Engineer: The target is the transcriptional repressor RcnR from Enterobacteriaceae: MSHTIRDKQKLKARASKIQGQVVALKKMLDEPHECAAVLQQIAAIRGAVNGLMREVIKRSSDGTHRSPGG

The starting antibody Fv is: VH: QVQLQQSGPRLVRPSQTLSLTCAISGDSVSSSTVYWSWIRQSPSRGLEWLGRTIAGESDINDYAVSVKSRITVNPDTSRNQFTLQLNSVTPEDTALYYCARAMPNKLAAGDTIDYWGQGTLVTVSS VL: QSALTQPASVSGSPGQSITISCTGTSSDGDFSDGVSWYQQHPDKAPKVLLYEVSKRPSGVSSRFSGSKSGNTASLTISGLQAEDQADYHCSSDAEDEPLVFGGGTKLTVL

Here is the predicted structure of the unmutated complex.
């Protein structure tokens, strides 16, 4: 299975975006907040984690179909 | 009120390391809820994000693809400041450099810059 | 690499409304909800006007509003005033980075 440097960088960039959402959640918890707003943030983080998981699965199943240099 | 005060040399020779410092007042470089960032501005490329750091667990840094091999951003908790080091500079690195505090967006990805330093014009020339 | 495209300049008369566009350059990318807008007067650092497409920080006039449709985000300035003459930059997250800026738009108030 062959992954390009660009493919790994894109996965790491998705992880970094999830990190940003978690940092924002921590800030929300430090300030006055509505429970609904916190739950909405948690749902957004869960969606982003699911997206990263799908991207990892896609790259695993695509390994036999993709160009080694792509 | 958060204030960011920059310092560092204004002239750097090609192949040397550009080093800038940003002193923070009104906030802590150790905050785990904000990013400390560097951005530069030039006539040819406009505003260009360079990188960010966040203190706390396992200091996790993100760097722009274009400079990733040459850049380091480090917090200094004892002085409440953070630094930019950009190695192996060329005249293409001539720009107005800003330090900045970035807030990650809540629902969306990406950062919002809510405080900027005063800017330091760095010239890279023989 | 994908960049954000803004018009180089726009102009308007006092009291009018103007709109500045910010378009993603990827042909198949939807614009994210992480779009921000910055105002920069000459010889000054940028200042945030809007974030997350349309949210205004405390202290920013309600004359500044934002929207997004497809791969284009828009900053609208209503009731144009002389002090609105400045450069305006959009920003968004990119595939590889948390922040990329548009090329900037010079607004002239006539």
């Amino acid at each position: 299975m062959s992954h390009t440097i660009r493919d790994k960088q894109k996965l790491k960039a998705r992880a970094s975006k999830i990190q940003g959402q978690v940092v924002a959640l921590k800030k929300m918890l430090d300030e006055p907040h509505e429970c609904a707003a916190v739950l909405q943030q948690i749902a957004a983080i869960r969606g982003a984690v699911n997206g990263l998981m799908r991207e990892v699965i896609k790259r695993s199943s695509d390994g036999t179909h993709r160009s080694p240099g792509g | 009120q958060v204030q960011l005060q920059q310092s560092g040399p204004r002239l750097v020779r090609p192949s040397q390391t550009l080093s800038l410092t940003c002193a923070i007042s009104g906030d802590s470089v150790s905050s785990s809820t904000v990013y400390w960032s560097w951005i530069r501005q030039s006539p040819s490329r406009g505003l260009e994000w360079l990188g960010r750091t966040i203190a706390g667990e396992s200091d996790i840094n993100d760097y722009a693809v274009s400079v990733k091999s040459r850049i380091t951003v480090n917090p200094d908790t004892s002085r409440n400041q953070f630094t930019l080091q950009l190695n192996s500079v060329t005249p293409e690195d001539t720009a107005l450099y800003y330090c900045a505090r970035a807030m990650p967006n809540k629902l969306a990805a990406g950062d919002t810059i809510d405080y900027w330093g005063q800017g330091t014009l760095v010239t890279v020339s023989s | 690499q994908s960049a954000l495209t803004q018009p180089a300049s726009v102009s308007g008369s006092p009291g009018q409304s103007i709109t500045i566009s910010c378009t993603g350059t990827s042909s198949d990318g939807d614009f994210s909800d992480g779009v921000s807008w910055y105002q920069q007067h000459p010889d000054k650092a940028p200042k945030v006007l809007l974030y997350e497409v349309s949210k205004r920080p405390s202290g920013v006039s309600s004359r500044f509003s934002g929207s997004k449709s497809g791969n284009t985000a828009s900053l609208t300035i209503s009731g144009l005033q002389a002090e609105d003459q400045a450069d305006y930059h959009c920003s968004s997250d990119a595939e590889d980075e948390p922040l990329v800026f548009g090329g900037g738009t010079k607004l002239t108030v006539l």

Analyst: All structures and outcomes here are computed predictions, not measurements, and real binding may differ.

Engineer: Numbering sequentially along the heavy chain (HC) and light chain (LC), the first candidate has HC Y35D in CDR-H1 and HC P104G in CDR-H3. How does it fare?

Analyst: It is predicted to bind worse than the start. An aromatic ring gives way to a small acid, and a rigid proline to flexible glycine. Neither design has a reliable placement on the target, so contacts cannot explain the result.

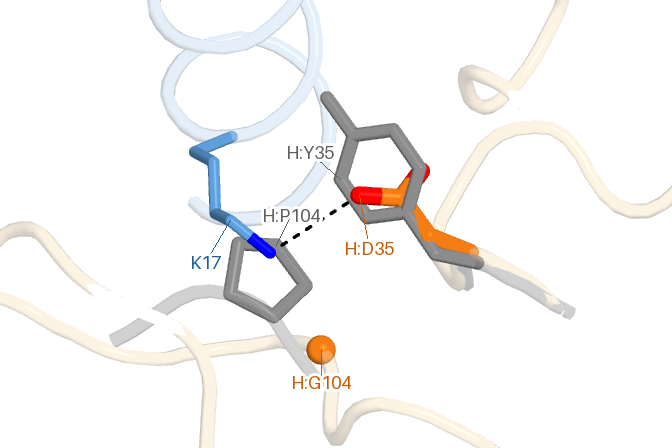
HC Y35D and HC P104G with target K17, the old binder overlaid on the new pose, with old side chains gray, new ones orange and target residues blue. In every panel, a dashed line is a polar contact in that particular model; the discussion ignores those that don't recur across predictions.

Engineer: What about LC E95N, in CDR-L3?

Analyst: The predicted effect is negative. Asparagine is shorter than glutamate and uncharged. Either reach or charge could matter, but the binding geometry is too uncertain to tell.

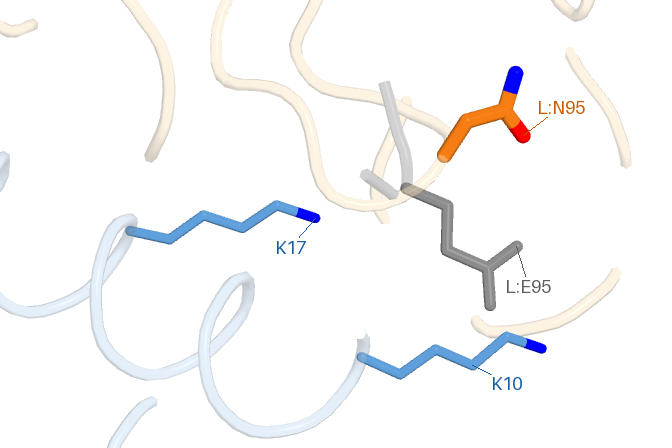
LC E95N with target K10 and K17.

Engineer: And HC Y35W with LC D93E, in CDR-L3?

Analyst: That pair comes out behind the start in the prediction. Both swaps keep their chemical class, aromatic or acidic, while adding size. The extra bulk may fit poorly, though there is no dependable pose to confirm it.

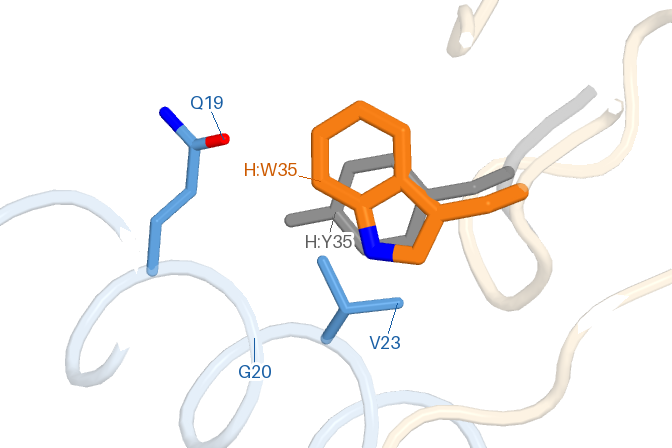
HC Y35W with target Q19, G20 and V23.

Engineer: How do HC T33Q in CDR-H1 and HC L107N in CDR-H3 do together?

Analyst: The calculation disfavors them against the start. Both introduce polar amides, one replacing a short branched side chain and the other a hydrophobic one. With the docking unsettled, I cannot trace the loss to either.

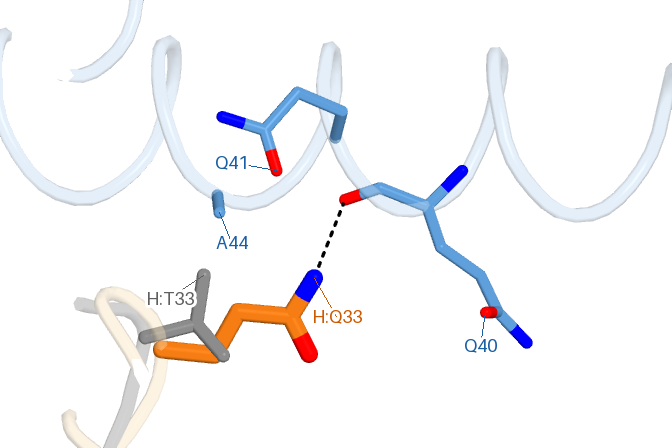
HC T33Q with target Q40, Q41 and A44, the old binder overlaid on the new pose.

Engineer: What happens with HC K106W in CDR-H3 plus LC E95I?

Analyst: Predicted binding is worse than for the start. Two charged residues become hydrophobic. Such side chains generally pay off when they have a matching surface to bury against, and no trustworthy fit emerges here.

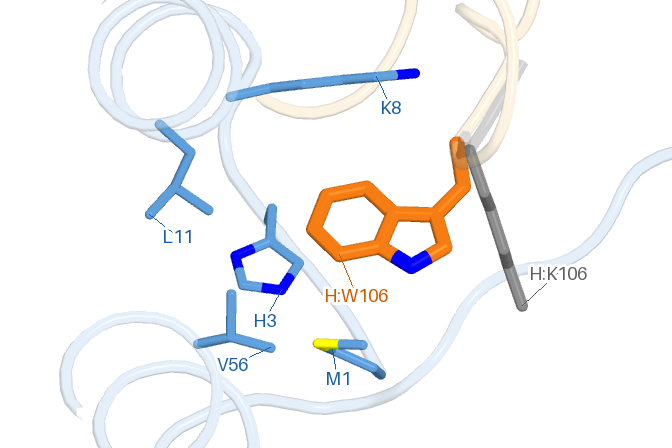
HC K106W with target M1, H3, K8, L11 and V56, the old binder overlaid on the new pose.

Engineer: Suppose HC Y35N is paired with HC N105I, in CDR-H3?

Analyst: The predicted effect is negative, and the pose stays uncertain. Aspartate, tryptophan and asparagine at HC 35 all appear in candidates that trail the start. That hints at a preference for tyrosine, but each comes with a second swap.

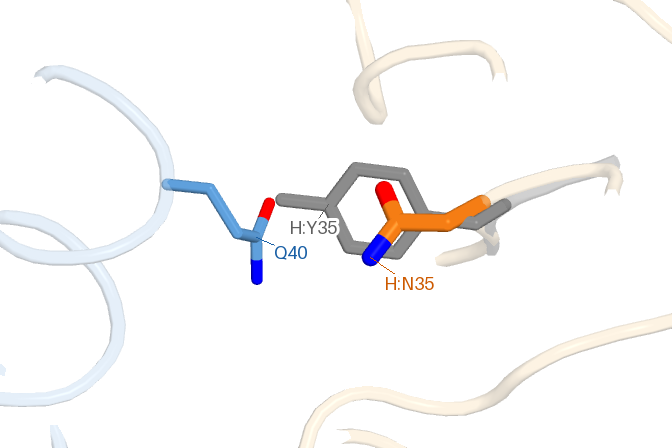
HC Y35N with target Q40, the old binder overlaid on the new pose.

Engineer: What of HC T33S with HC E57D, in CDR-H2?

Analyst: The prediction puts it behind the start. Each side chain loses just one carbon while keeping its hydroxyl or acid group. There are no reliable contacts to show why that trimming costs anything.

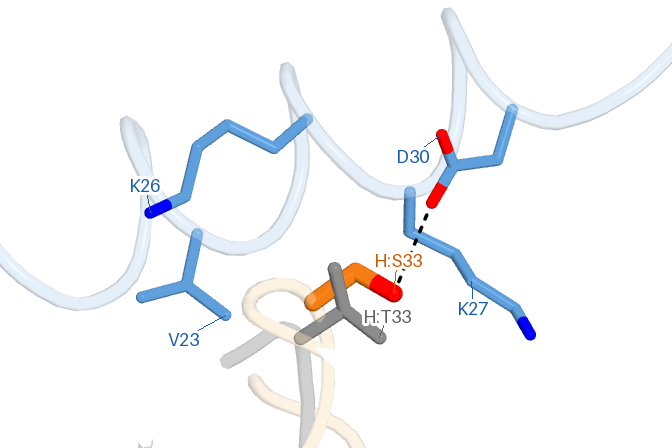
HC T33S with target V23, K26, K27 and D30.

Engineer: How about HC I54M, in CDR-H2, with HC L107T?

Analyst: This candidate is disfavored by the calculation. Methionine is more flexible than isoleucine, and threonine is smaller and more polar than leucine. Poorer hydrophobic packing is conceivable, but the complex is too ill-defined to say.

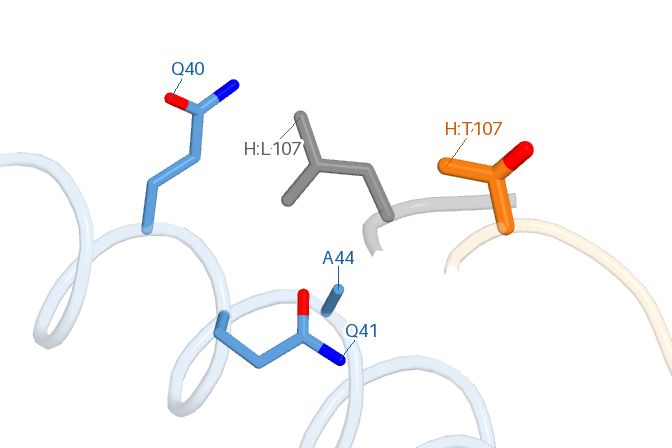
HC L107T with target Q40, Q41 and A44.

Engineer: And HC T33L alone?

Analyst: It is predicted to bind worse than the start. Leucine, like glutamine and serine, lacks threonine's branch next to the backbone, so that shape may suit the loop. This is an inference without a settled pose, and only leucine is tested by itself.

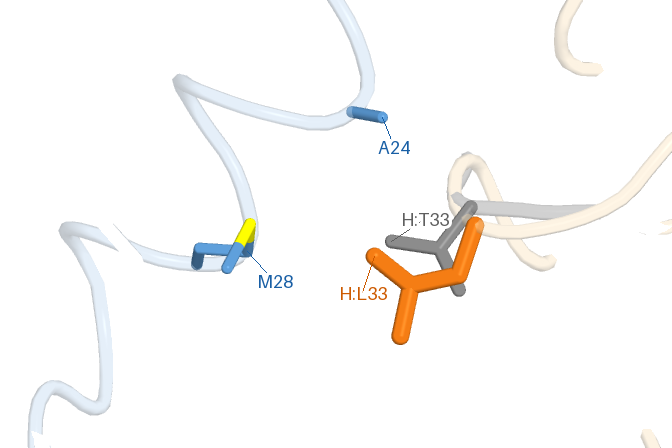
HC T33L with target A24 and M28, the old binder overlaid on the new pose.

Engineer: What does HC M103R do in CDR-H3?

Analyst: Its predicted effect is negative. It replaces a hydrophobic side chain with a positive charge, which might be unwelcome near a lysine-rich target helix. The uncertain placement leaves that unconfirmed.

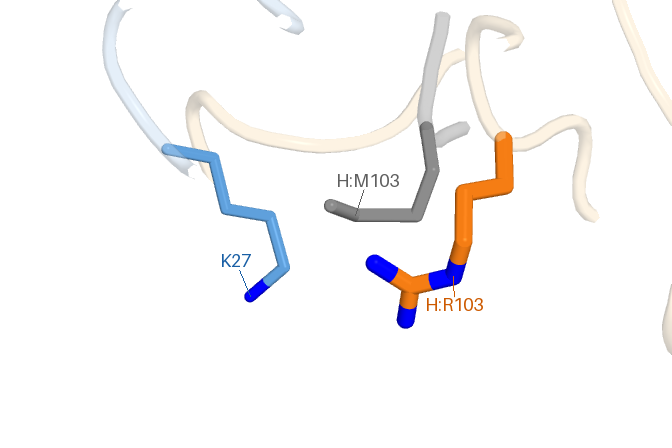
HC M103R with target K27.

Engineer: What about HC P104F and HC A108T, both in CDR-H3?

Analyst: Together they come out behind the start in the prediction. The loop gains bulk at both positions and loses proline's backbone constraint. No credible interface is available to separate those effects.

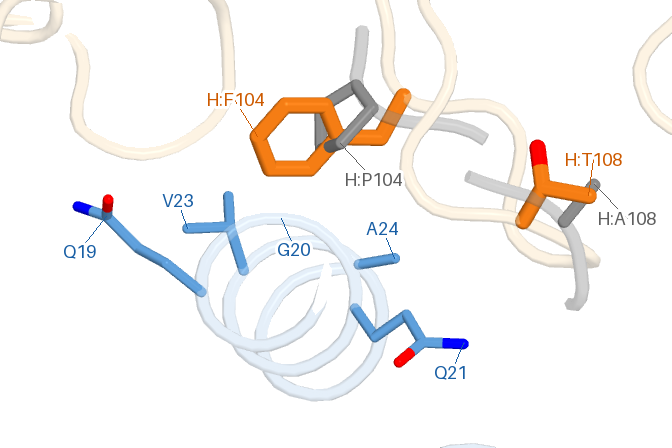
HC P104F and HC A108T with target Q19, G20, Q21, V23 and A24.

Engineer: How does HC K106Y with LC E95D compare?

Analyst: It is about level in the prediction, so the start remains the running best. Tyrosine removes a positive charge, while aspartate keeps a negative one. The pose is still unresolved, and the swaps could be neutral or cancel each other.

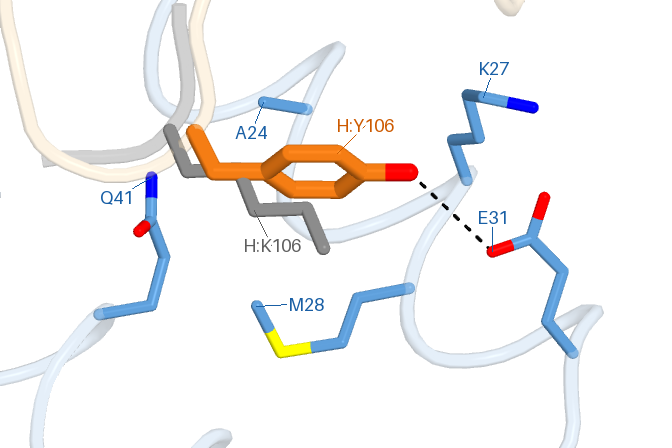
HC K106Y with target A24, K27, M28, E31 and Q41.

Engineer: And LC P98L, in CDR-L3?

Analyst: It is predicted to bind far better and becomes the running best. The antibody now takes a well-defined position, with LC L98 resting against S16 and K17 on a target helix. This swap stands alone, so it earns the credit. Leucine reaches farther than proline and can cover nonpolar atoms such as those in lysine's stem. Removing proline may also free the loop to fit the helix.

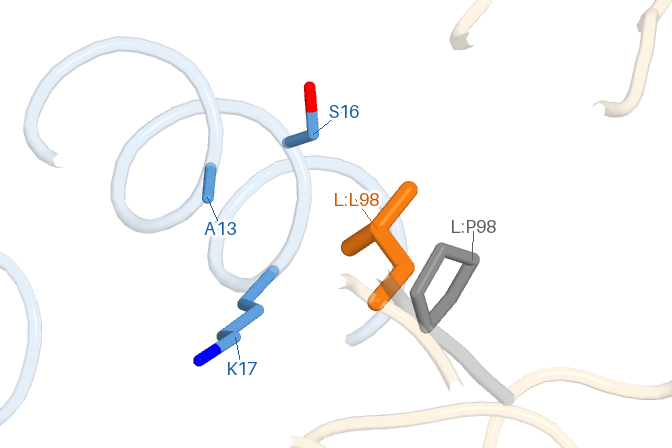
LC P98L with target A13, S16 and K17.

Engineer: On that background, what do HC A109G in CDR-H3 and LC L98I do?

Analyst: The pair comes out ahead in the prediction, and both swaps carry forward. HC A109 lies against target K17, whereas glycine only grazes it. LC I98 keeps leucine's contact with target S16 but gives up K17. Meanwhile, the backbone hydrogen bond to target Q21 passes from HC L107 to HC K106.

Reduced packing does not itself explain a gain. Glycine may let CDR-H3 settle more comfortably, but neither swap is isolated.

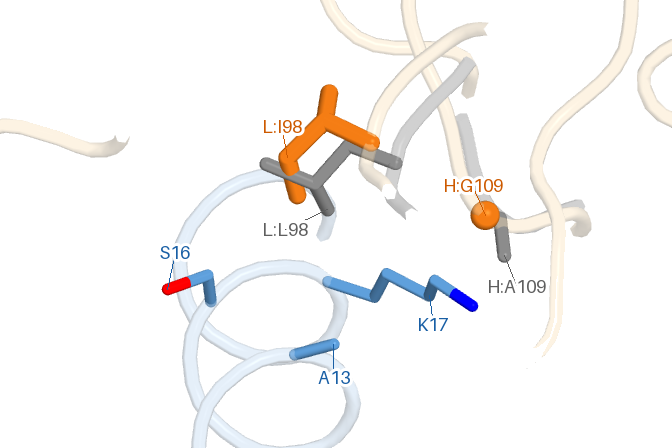
LC L98I and HC A109G with target A13, S16 and K17.

Engineer: What happens with HC R52S, in CDR-H2?

Analyst: The predicted effect is strongly negative, so the running best keeps arginine. HC R52 hydrogen-bonds to the backbone of target S16, while serine makes no lasting contact, probably because it is too short. Packing also disappears between HC Y35 and target G20, HC P104 and target A24, and LC E95 and target K10. A new hydrogen bond from HC D62 to target Q19 does not compensate. The arginine seems to hold the helix where several loops can meet it.

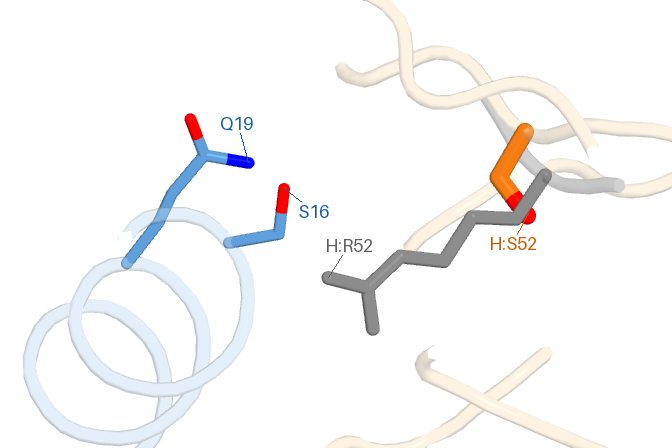
HC R52S with target S16 and Q19.

Engineer: How about HC K106V with LC E95Q?

Analyst: That is predicted to bind worse than the running best. At HC 106, valine keeps the backbone hydrogen bond to target Q41 and packs against that residue, but loses the bond to target Q21 and lysine's contact with target M28. LC E95 lies against target K10 and forms a salt bridge with it, whereas neutral glutamine only brushes target K10, A13 and K17. Elsewhere, HC I60 gains contact with target Q19, and HC S32 loses its hydrogen bond to target K26.

A preference for an acid at LC 95 would fit the asparagine, isoleucine and aspartate candidates too, though valine may share the blame here.

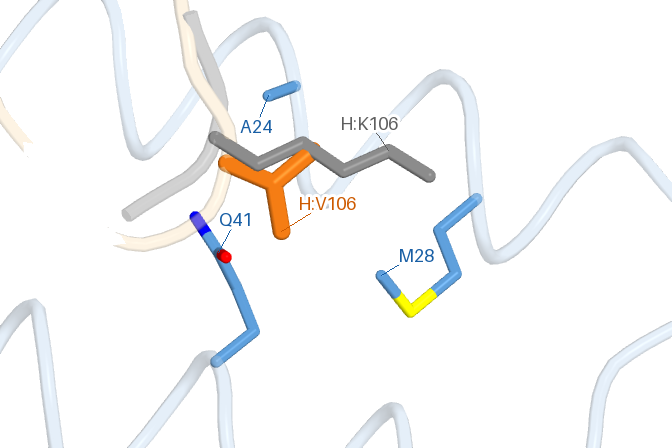
HC K106V with target A24, M28 and Q41.

Engineer: What about HC I54L with HC A108T?

Analyst: The calculation favors this pair, making it the running best. Isoleucine at HC 54 meets target V23, and leucine, branching farther from the backbone, meets both Q19 and V23. At HC 108, alanine skims target Q21, and threonine only lightly touches K17 and Q21. Nearby, HC K106 gains packing against target Q41, while HC L107 regains its backbone hydrogen bond to target Q21 and loses contact with Q40.

Broader coverage of the helix and an adjusted CDR-H3 could both contribute. HC A108T also appears in the disfavored candidate with HC P104F, so its own value is uncertain.

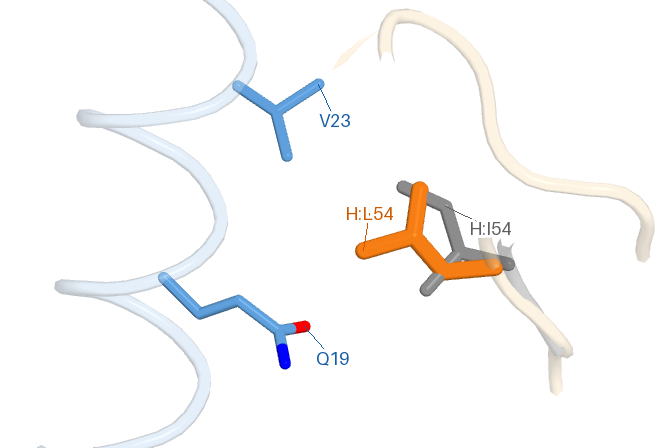
HC I54L with target Q19 and V23.

Engineer: And HC K106Y with HC T108A?

Analyst: This candidate falls behind the running best in the prediction, and neither swap is kept. Tyrosine retains lysine's packing against target M28 and Q41 and adds A24. Its backbone still bonds to target Q41, but no longer to Q21. Alanine at HC 108 loses the faint touch on target K17. HC L107 gains packing against target Q40 and Q41, while HC L54 loses target Q19.

The added packing may not repay the lost hydrogen bond, which the valine candidate also lacks. Still, tyrosine appears in an earlier level pair, so it cannot be blamed alone.

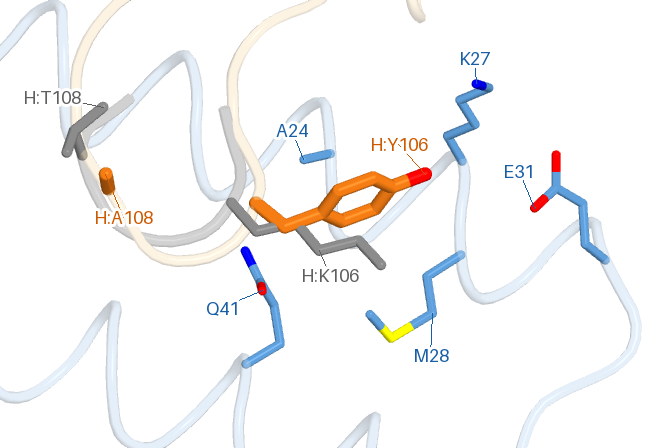
HC K106Y and HC T108A with target A24, K27, M28, E31 and Q41.

Engineer: Which design is best overall?

Analyst: The one carrying HC I54L, HC A108T, HC A109G and LC P98I relative to the start. It is predicted to bind far better than the start, with a confidently modelled interface: VH: QVQLQQSGPRLVRPSQTLSLTCAISGDSVSSSTVYWSWIRQSPSRGLEWLGRTLAGESDINDYAVSVKSRITVNPDTSRNQFTLQLNSVTPEDTALYYCARAMPNKLTGGDTIDYWGQGTLVTVSS VL: QSALTQPASVSGSPGQSITISCTGTSSDGDFSDGVSWYQQHPDKAPKVLLYEVSKRPSGVSSRFSGSKSGNTASLTISGLQAEDQADYHCSSDAEDEILVFGGGTKLTVL

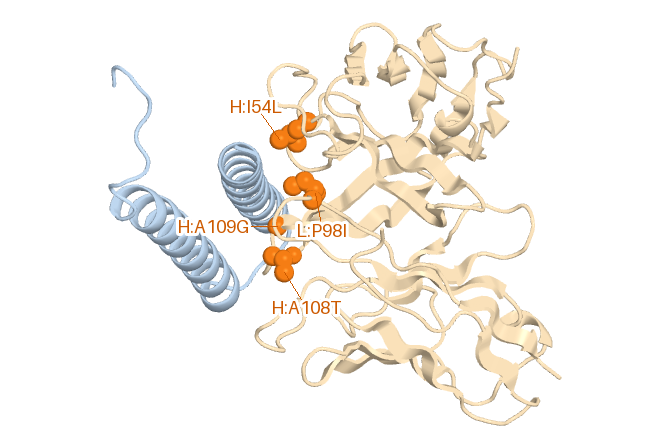
The whole final complex, with the target pale blue, the binder pale orange and side chains that differ from the start as orange spheres.

Engineer: What does this target want from a binder?

Analyst: Most clearly, the predictions favor a branched hydrophobic residue at LC 98, against target S16, and arginine at HC 52, reaching that residue's backbone. They also favor acids facing the target's lysines, with LC D93 pairing with K17 and LC E95 with K10.

Along the helix, HC Y35, L54 and P104 cover the target patch of Q19, G20, V23 and A24, where the small glycine and alanine probably let rings approach closely. Small hydroxyl-bearing HC S32 and T33 meet target K26, and uncharged HC M103 lies against target K27. The CDR-H3 backbone bonds to target Q21 and Q41, while the long HC K106 reaches target M28. Leucine at HC 54, threonine at HC 108 and glycine at HC 109 are supported only as parts of pairs.

The predictions argue most strongly against proline at LC 98 and serine at HC 52. More tentatively, they disfavor removing the acid at LC 95, placing arginine at HC 103, replacing HC T33, Y35 or P104, or trading the HC 106 backbone bond to target Q21 for extra packing.